Mutations in an antibody Fv against a Limimaricola HPt domain-containing protein

The target was an HPt domain-containing protein from Limimaricola, represented by this sequence: MMCPQTSPAPHALALRLPVPVPSPEALLRVRLLCVLGDARGPGGAPPAELSVRLSRLEAHLRACAFGRLRADARGLRRLASRVGLSEMARVAASVEACAVSGDAAALGATVARLGRCGTGALQALRRSG

The starting Fv, with its heavy and light chains each numbered sequentially, was: VH: QVQLQESGPGLVKPSETLSLTCTVSGFPVSRYIWHWVRQAPGKGLEWLGVIAISERTAYNTPFTSRLTISVDTSKNQFSLKLSSVTAADTAVYYCARMGDNSLSHWGQGTLVTVSS VL: EIVLTQSPDFQSVTPKEKVTITCRASQSVESWLHWYQQKPDQSPKLLIKHASTLQSGIPSRFSGSGSGTDFTLTINSLEAEDAATYYCQQSYASPDTFGQGTKLEIK

In silico complex, binder last:
């Protein structure tokens, strides 16, 4: 039972990698989906859903609520995939796998990285506005 | 193979602190997530709490003021302290490892009796 | 806190028959519901993880199903060694909780 990485050991290295800035195309798609009514998705408009699920990640980790943590990571993965935030989707999938396997060190590292990916995306959306 | 072994006093006096240690072999205690579960005689399983890396803990609500779970990485052990015990704390205490977000490995259990 | 309610509390069954035990959660636990077997004077043993995944080394006569709030443990051809108490447990939300247990006896 291991995280779904090509190497199960590199979570510390992943923590130190820079978080990619979303492409202008991905940001435009998020804005278009908000305008064209994709706001009717399960968490509301994409930026609002992103913000809500991100705010819960660390709290669920602290509370050892691993099922709820995985559920928010899954929501973030689906949202990121829908709007073209491919690196964020990959990191969210890693959080899901680590929550299932119970690798505590990898879970902490991947949750931190997902938080940075999400925060970066929200900041980029505000700037391009 | 992962093996877990509970140890500690089998008899504790009321109002004192129950202290148990789980010795882990086969894996570093710092890598996984560890639980304590107890079972009063003739009763069902009761979850006590969990500890993850970086001292993230969660305790079952009735125990939040009395229970401490901790890790000693140098001895590859994790421990339980339950303060101010009464006869209601008489139980078999199990340590367990979480794997695949389920309790995949259990110790043999140790009976602790709270009595004068 | 998520309450798990098992049914029945107790069942006396004939060997080779099919046994069904249910576990109902007070709120959704998705698939984070696990089943344990405990024989007298033994530690609990994991049977089924994540609602339906059989743990390594467990006989194939055991199976699990369900998601959300309603879950079932099935023993398809009961053997004498299956006399035990069965518990469901959720790991979706903290605190973890167990069902009250279902005791199976052989007639």
């Amino acid at each position: 039972m291991m995280c779904p990485q090509t190497s199960p050991a590199p979570h510390a290295l992943a923590l130190r990698l820079p978080v990619p800035v979303p492409s202008p195309e991905a940001l435009l798609r998020v804005r278009l989906l908000c305008v064209l009514g994709d706001a009717r998705g399960p968490g509301g408009a994409p930026p609002a859903e992103l913000s809500v699920r991100l705010s819960r990640l660390e709290a669920h980790l602290r509370a050892c609520a691993f099922g709820r943590l995985r559920a928010d990571a899954r929501g973030l993965r689906r949202l990121a995939s829908r709007v073209g935030l491919s690196e964020m989707a990959r990191v969210a999938a890693s959080v899901e796998a680590c929550a299932v396997s119970g690798d505590a060190a990898a879970l902490g590292a991947t949750v931190a990285r997902l938080g940075r990916c999400g925060t970066g995306a929200l900041q980029a959306l505000r700037r391009s506005g | 193979q992962v093996q877990l072994q509970e140890s500690g006093p089998g008899l504790v006096k009321p109002s004192e602190t129950l202290s148990l240690t789980c010795t882990v072999s086969g894996f570093p205690v710092s890598r996984y997530i560890w639980h304590w579960v107890r079972q009063a005689p003739g009763k069902g399983l009761e979850w006590l709490g969990v500890i993850a890396i970086s001292e993230r803990t969660a305790y079952n609500t009735p125990f939040t003021s009395r229970l401490t779970i901790s890790v000693d990485t140098s001895k590859n052990q994790f421990s339980l302290k339950l303060s101010s015990v009464t006869a209601a704390d008489t139980a078999v205490y199990y340590c367990a490892r979480m794997g695949d977000n389920s309790l995949s490995h259990w110790g043999q259990g140790t009976l602790v009796t709270v009595s004068s | 806190e998520i309450v798990l309610t098992q049914s029945p509390d107790f069942q006396s069954v004939t060997p080779k028959e099919k046994v069904t035990i249910t576990c109902r959660a007070s709120q959704s636990v998705e698939s984070w519901l696990h089943w344990y077997q405990q024989k007298p004077d033994q530690s609990p043993k994991l049977l089924i993880k994540h609602a339906s995944t059989l743990q390594s080394g467990i006989p194939s006569r055991f199976s699990g199903s369900g998601s959300g709030t309603d879950f079932t443990l099935t023993i398809n051809s009961l053997e004498a060694e299956d006399a035990a108490t069965y518990y469901c447990q959720q790991s979706y939300a903290s605190p973890d909780t167990f069902g009250q247990g279902t005791k199976l006896e052989i007639k």

All structures and binding effects described here were computed, and none was measured.

The first variant combined heavy Arg56→Val with light Lys49→Leu. The arginine, in CDR-H2, had rested against target Leu61, while the framework lysine had no consistent target contact. Predicted affinity fell sharply, and the starting design remained the current lead. The variant could not be placed reliably on the target, so neither mutation could be singled out.

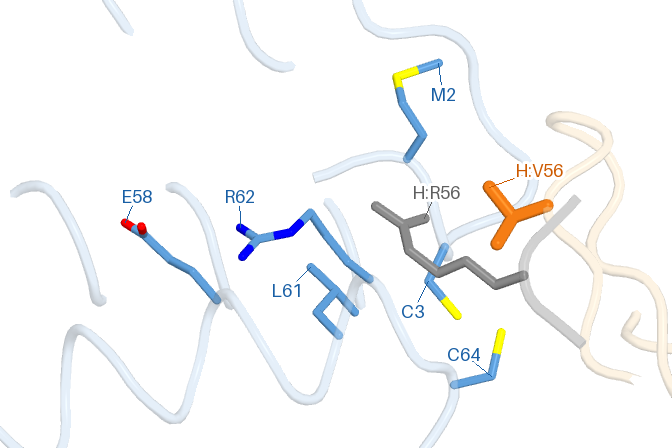
Heavy Arg56→Val is shown near target Glu58, Leu61 and Arg62, with the old side chain gray, the new one orange and target residues blue. The close-ups each come from a single predicted structure, whose polar contacts are dashed; a bond that most other predictions lack is treated as absent in the text.

Light Trp32→Ser replaced a CDR-L1 residue that lay against target Gly67, Arg70 and Val100. The mutation was predicted to stabilize the complex and was carried forward. Serine only grazed target Gly67, and heavy Asn101 lost its hydrogen bond to the backbone of target Ala99. The contacts did not explain the gain, although the bulky indole may have fitted awkwardly.

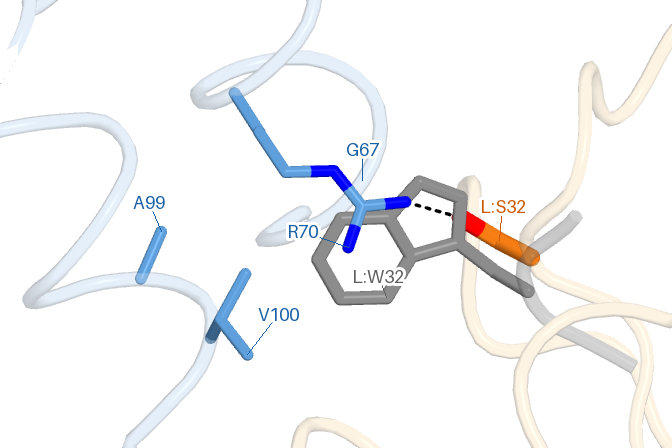
Light Trp32→Ser is shown with target Gly67, Arg70 and Val100.

Next came heavy Arg31→Tyr in CDR-H1, where arginine formed a salt bridge with target Asp103 and a backbone hydrogen bond with target Ala104. The result was a large predicted loss, and the current lead stood. No dependable pose emerged, but tyrosine carries no positive charge, so losing the pairing with the aspartate was a plausible cause.

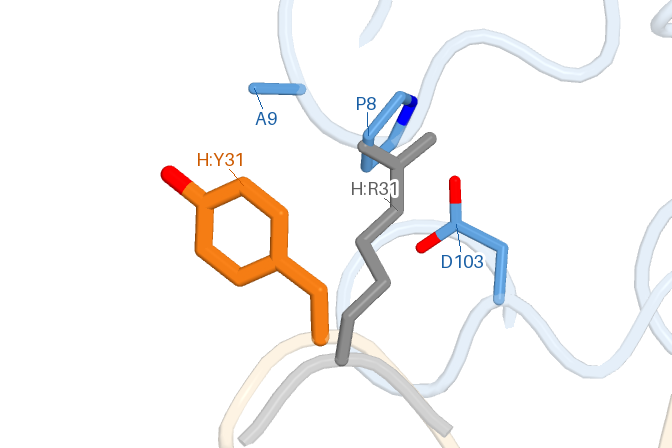
Heavy Arg31→Tyr is shown with target Pro8, Ala9 and Asp103.

In CDR-H3, heavy Asn101→Trp enlarged a residue whose backbone hydrogen-bonded to that of target Val100. Predicted affinity fell, so asparagine stayed. Tryptophan reached target Phe66, Ala99 and Leu107, but the backbone bond disappeared, as did the contact of heavy Ile33 with target Gly102 and the hydrogen bond from light Gln27 to target Arg68. Making room for the ring probably cost more than the added packing returned.

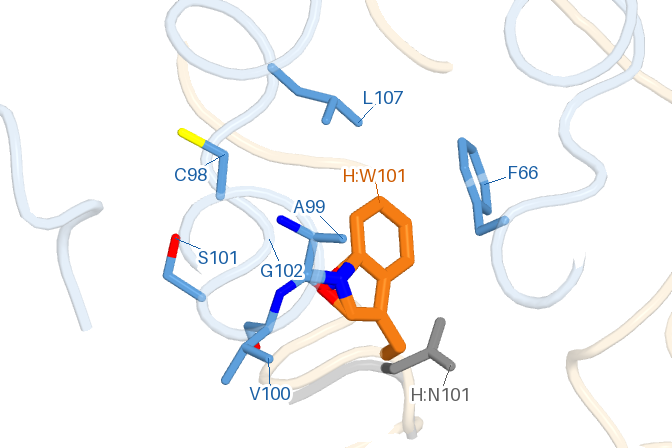
Heavy Asn101→Trp is shown with target Phe66, Ala99, Val100 and Leu107.

Heavy Gly99→Tyr in CDR-H3 was then paired with light Ala93→Asp in CDR-L3. The glycine had only brushed target Val100 and Ser101, and the alanine sat against target Arg68. Together they gave a predicted gain, and both entered the current lead. Tyrosine packed against target Ser101, aspartate added a salt bridge to target Arg68, and heavy Asp100 settled against target Val100. Fuller packing or charge pairing could have been responsible, and this variant did not separate them.

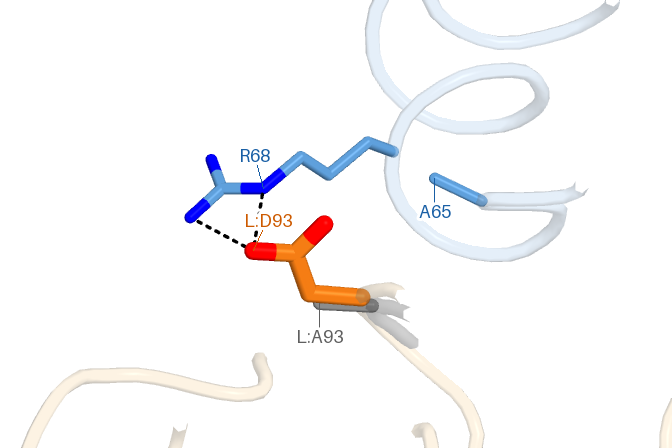
Light Ala93→Asp is shown with target Ala65 and Arg68.

Heavy Val50→Ile added one carbon to a CDR-H2 side chain touching target Cys64. It was predicted to destabilize the complex and was dropped. Isoleucine kept that contact and also reached target Phe66, so the contacts offered no clear explanation. The space may simply have suited the smaller valine.

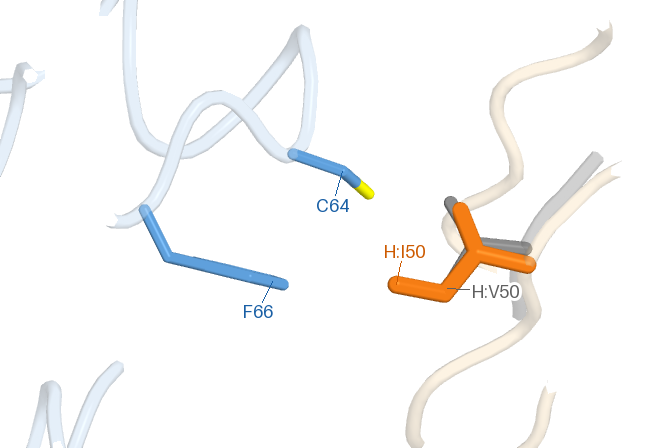
Heavy Val50→Ile is shown with target Cys64 and Phe66.

Another variant altered CDR-L3 with light Tyr92→Asp and light Ser94→Trp. The tyrosine lay against target Gly67 and Arg68 and shared backbone hydrogen bonds with them, while the serine bonded to the backbone of target Ala63 and touched target Ala65. Predicted affinity dropped steeply, and neither mutation was kept. The binding pose was uncertain, but removing an aromatic surface, crowding a small polar site, or both could have unseated the loop.

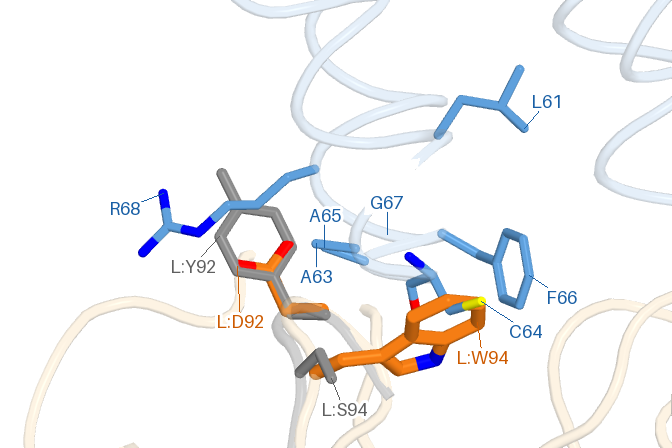
Light Tyr92→Asp and Ser94→Trp are laid onto the earlier design's pose, beside target Ala63, Ala65, Gly67 and Arg68.

Heavy Tyr99→Ile and light Tyr92→Arg came together, replacing the ring against target Ser101 and the ring against target Gly67 and Arg68, respectively. A large predicted loss left the current lead in place. Isoleucine made only glancing contacts. The new arginine lacked the tyrosine's backbone bonds and brought positive charge close to target Arg68, and light Ser94 lost its bond to target Ala63. Repulsion and poorer packing were both likely contributors, in unknown proportions.

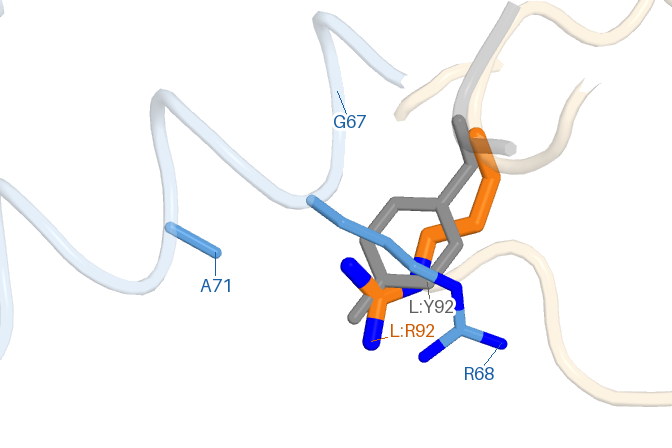
Light Tyr92→Arg is shown with target Gly67, Arg68 and Ala71.

Light Ser32→Phe returned to the CDR-L1 position where serine scarcely reached target Gly67. Predicted affinity rose, and this variant became the current lead. Phenylalanine packed against target Gly67 and Arg70. Heavy Tyr32 gained contact with target Gly102, heavy Tyr99 met target Val100, and heavy Arg97 bonded to the backbone of target Ser101, although light Gln27 lost its bond to target Arg68. A phenyl ring may have supplied packing without tryptophan's bulk, though the two were never compared in the same background.

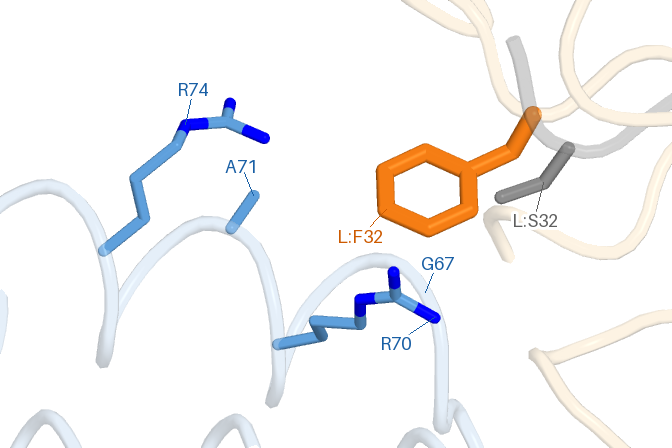
Light Ser32→Phe is shown with target Gly67, Arg70, Ala71 and Arg74.

Light Asp93→Tyr replaced the acid paired with target Arg68. Predicted affinity was essentially unchanged, and aspartate stayed. Tyrosine still lay against the arginine, but the salt bridge was gone, along with the backbone bond between light Tyr92 and target Gly67. Either those interactions contributed little or the larger packing surface made up for them.

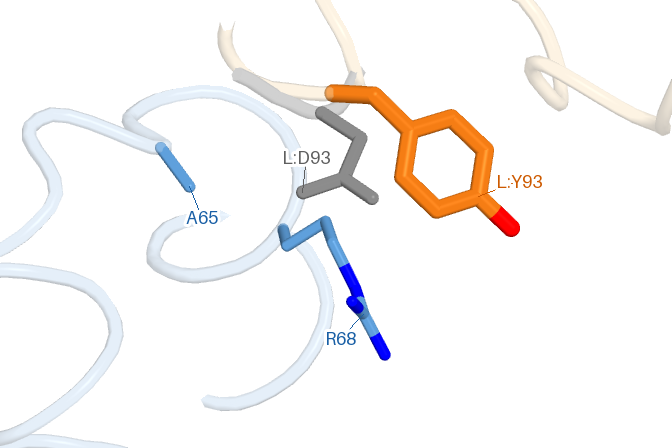
Light Asp93→Tyr is shown with target Ala65 and Arg68.

Heavy Arg56→Tyr was combined with light Asp93→Glu, changing the residues that touched target Leu61 and paired with target Arg68, respectively. The pair was predicted to destabilize the complex strongly and was set aside. Yet tyrosine touched target Leu61 and Arg62, and glutamate kept the salt bridge, so the contacts left the loss unexplained. Both variants lacking heavy Arg56 had fared badly, which hinted at a role for it, but each carried a second mutation.

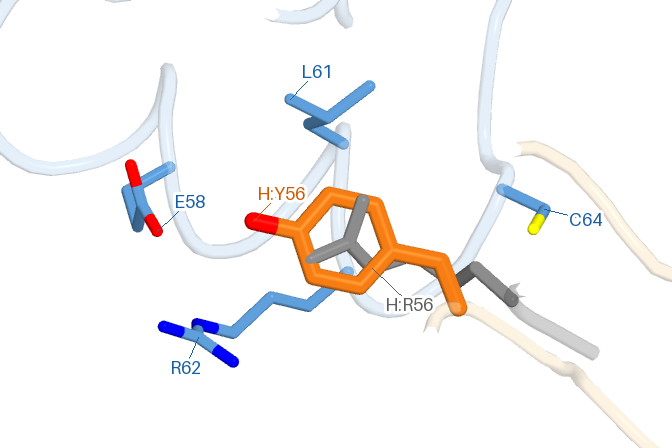
Heavy Arg56→Tyr is shown with target Glu58, Leu61 and Arg62.

With heavy Arg31→Lys, a different basic residue took the place of the arginine that engaged target Asp103 and Ala104. There was no clear predicted gain or loss, and arginine was retained. Lysine preserved the salt bridge, though not the backbone hydrogen bond. Set beside the tyrosine result, this suggested that positive charge was the main requirement here.

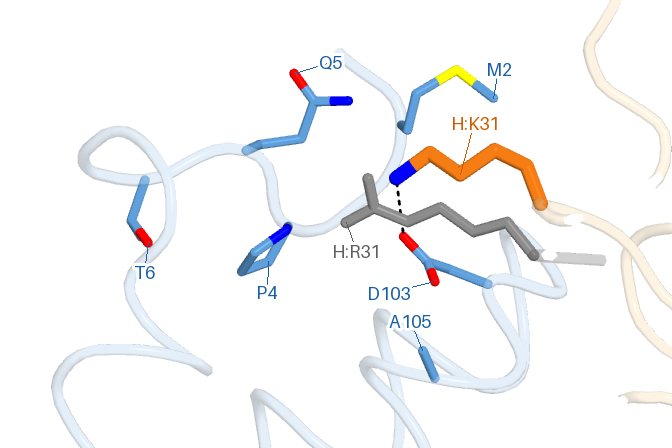
Heavy Arg31→Lys is shown with target Asp103 and Ala105.

Heavy Thr57→Met changed a CDR-H2 residue that only skimmed target Arg62 and Cys64. The predicted stability of the complex hardly moved, so threonine remained. Methionine made the same faint contacts, suggesting that this position was too peripheral for extra length to matter.

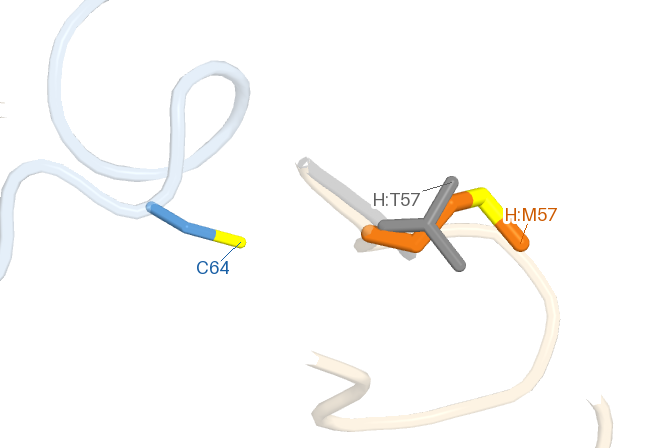
Heavy Thr57→Met is shown with target Cys64.

Heavy Ile33→Leu in CDR-H1 accompanied heavy Asp100→Leu in CDR-H3. The isoleucine touched target Phe66 and Gly102, while the aspartate formed a salt bridge with target Arg70 and met target Val100 through packing and a backbone hydrogen bond. Predicted affinity fell far below that of the current lead, and the pair was discarded. Heavy Leu33 kept only target Phe66, and heavy Leu100 traded the aspartate's interactions for contact with target Ser101. Heavy Arg31 and Arg97 also lost their polar bonds to the target, despite new contacts elsewhere. Lost charge pairing or altered side-chain branching may have shifted both loops.

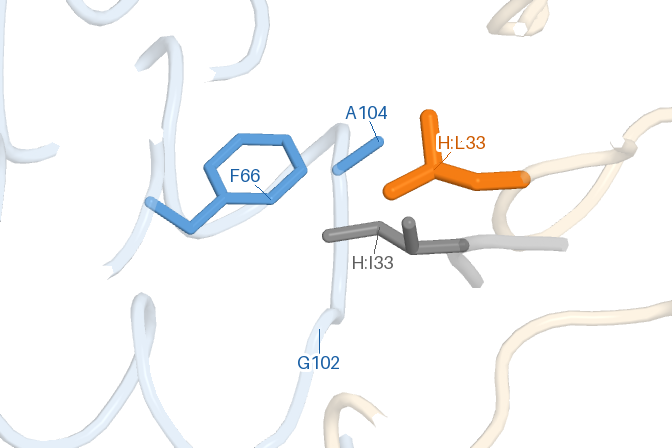
Heavy Ile33→Leu is shown with target Phe66, Gly102 and Ala104.

Heavy Tyr32→His put a smaller ring in CDR-H1, where tyrosine rested on target Gly102 and Asp103. Predicted affinity stayed about level, and tyrosine was kept. Histidine made only marginal contacts, and heavy Arg97 lost its hydrogen bond to target Ser101. These interactions therefore seemed to carry little weight.

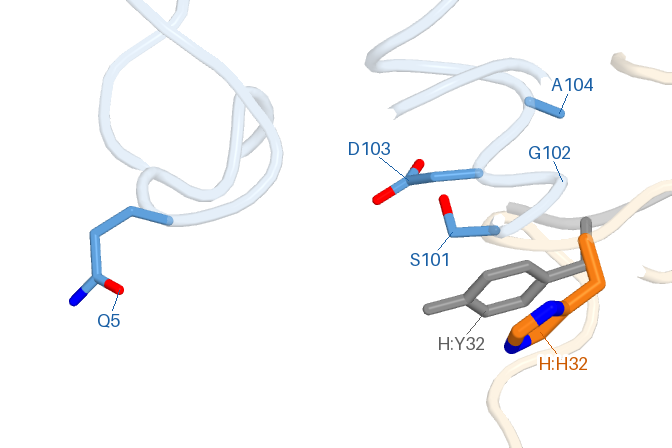
Heavy Tyr32→His is shown with target Ser101, Gly102, Asp103 and Ala104.

Light Asp93→Trp exchanged the salt-bridge partner of target Arg68 for a large aromatic residue. The mutation was predicted to be roughly neutral and was not adopted. Like tyrosine, tryptophan packed against the arginine without a salt bridge, and light Tyr92 lost its backbone bond to target Gly67. Packing again appeared to be an adequate substitute for charge at this position.

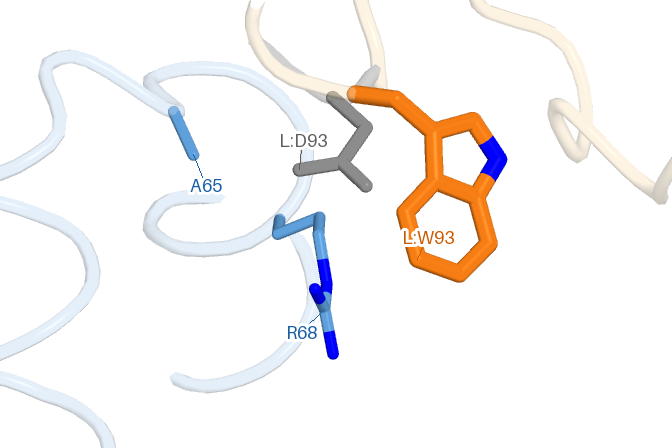
Light Asp93→Trp is shown with target Ala65 and Arg68.

The best design overall differed from the start by heavy Gly99→Tyr, light Ala93→Asp and light Trp32→Phe, the last reached by way of serine. Its predicted affinity was far higher than that of the start, and its interface was modelled with confidence. Its sequence was: VH: QVQLQESGPGLVKPSETLSLTCTVSGFPVSRYIWHWVRQAPGKGLEWLGVIAISERTAYNTPFTSRLTISVDTSKNQFSLKLSSVTAADTAVYYCARMYDNSLSHWGQGTLVTVSS VL: EIVLTQSPDFQSVTPKEKVTITCRASQSVESFLHWYQQKPDQSPKLLIKHASTLQSGIPSRFSGSGSGTDFTLTINSLEAEDAATYYCQQSYDSPDTFGQGTKLEIK

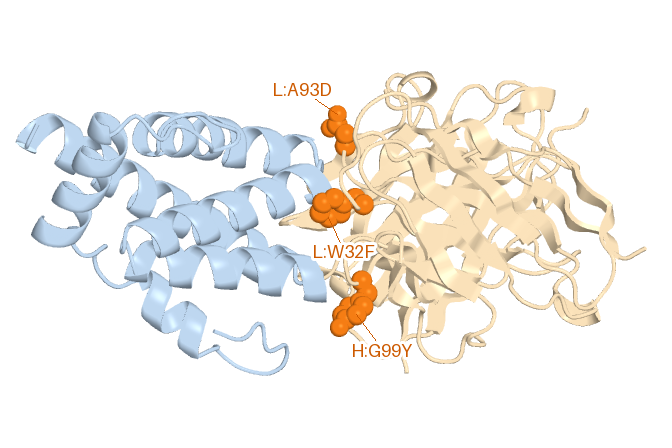
The final complex is shown with the target pale blue, the binder pale orange and the side chains that differ from the start as orange spheres.

Taken together, the predictions favored a binder that engaged target Leu61 to Arg74 and target Val100 to Ala104 through complementary charges, backbone hydrogen bonds and well-sized side chains. The clearest single-mutation evidence supported a positive residue, arginine or lysine, at heavy 31 opposite target Asp103, and phenylalanine at light 32 against target Gly67 and Arg70. Valine was preferred to isoleucine at heavy 50, and asparagine to tryptophan at heavy 101.

Paired mutations gave less certain support for tyrosine at heavy 99 and light 92, a small polar serine at light 94, isoleucine at heavy 33, arginine at heavy 56, and aspartate at heavy 100 facing target Arg70. Light 93 accepted aspartate, tyrosine or tryptophan, and heavy 32 and 57 tolerated the replacements tried. The predictions argued against charged residues at light 92, against removing the charged partners of target Asp103 and probably Arg70, and against adding bulk merely to touch more of the target.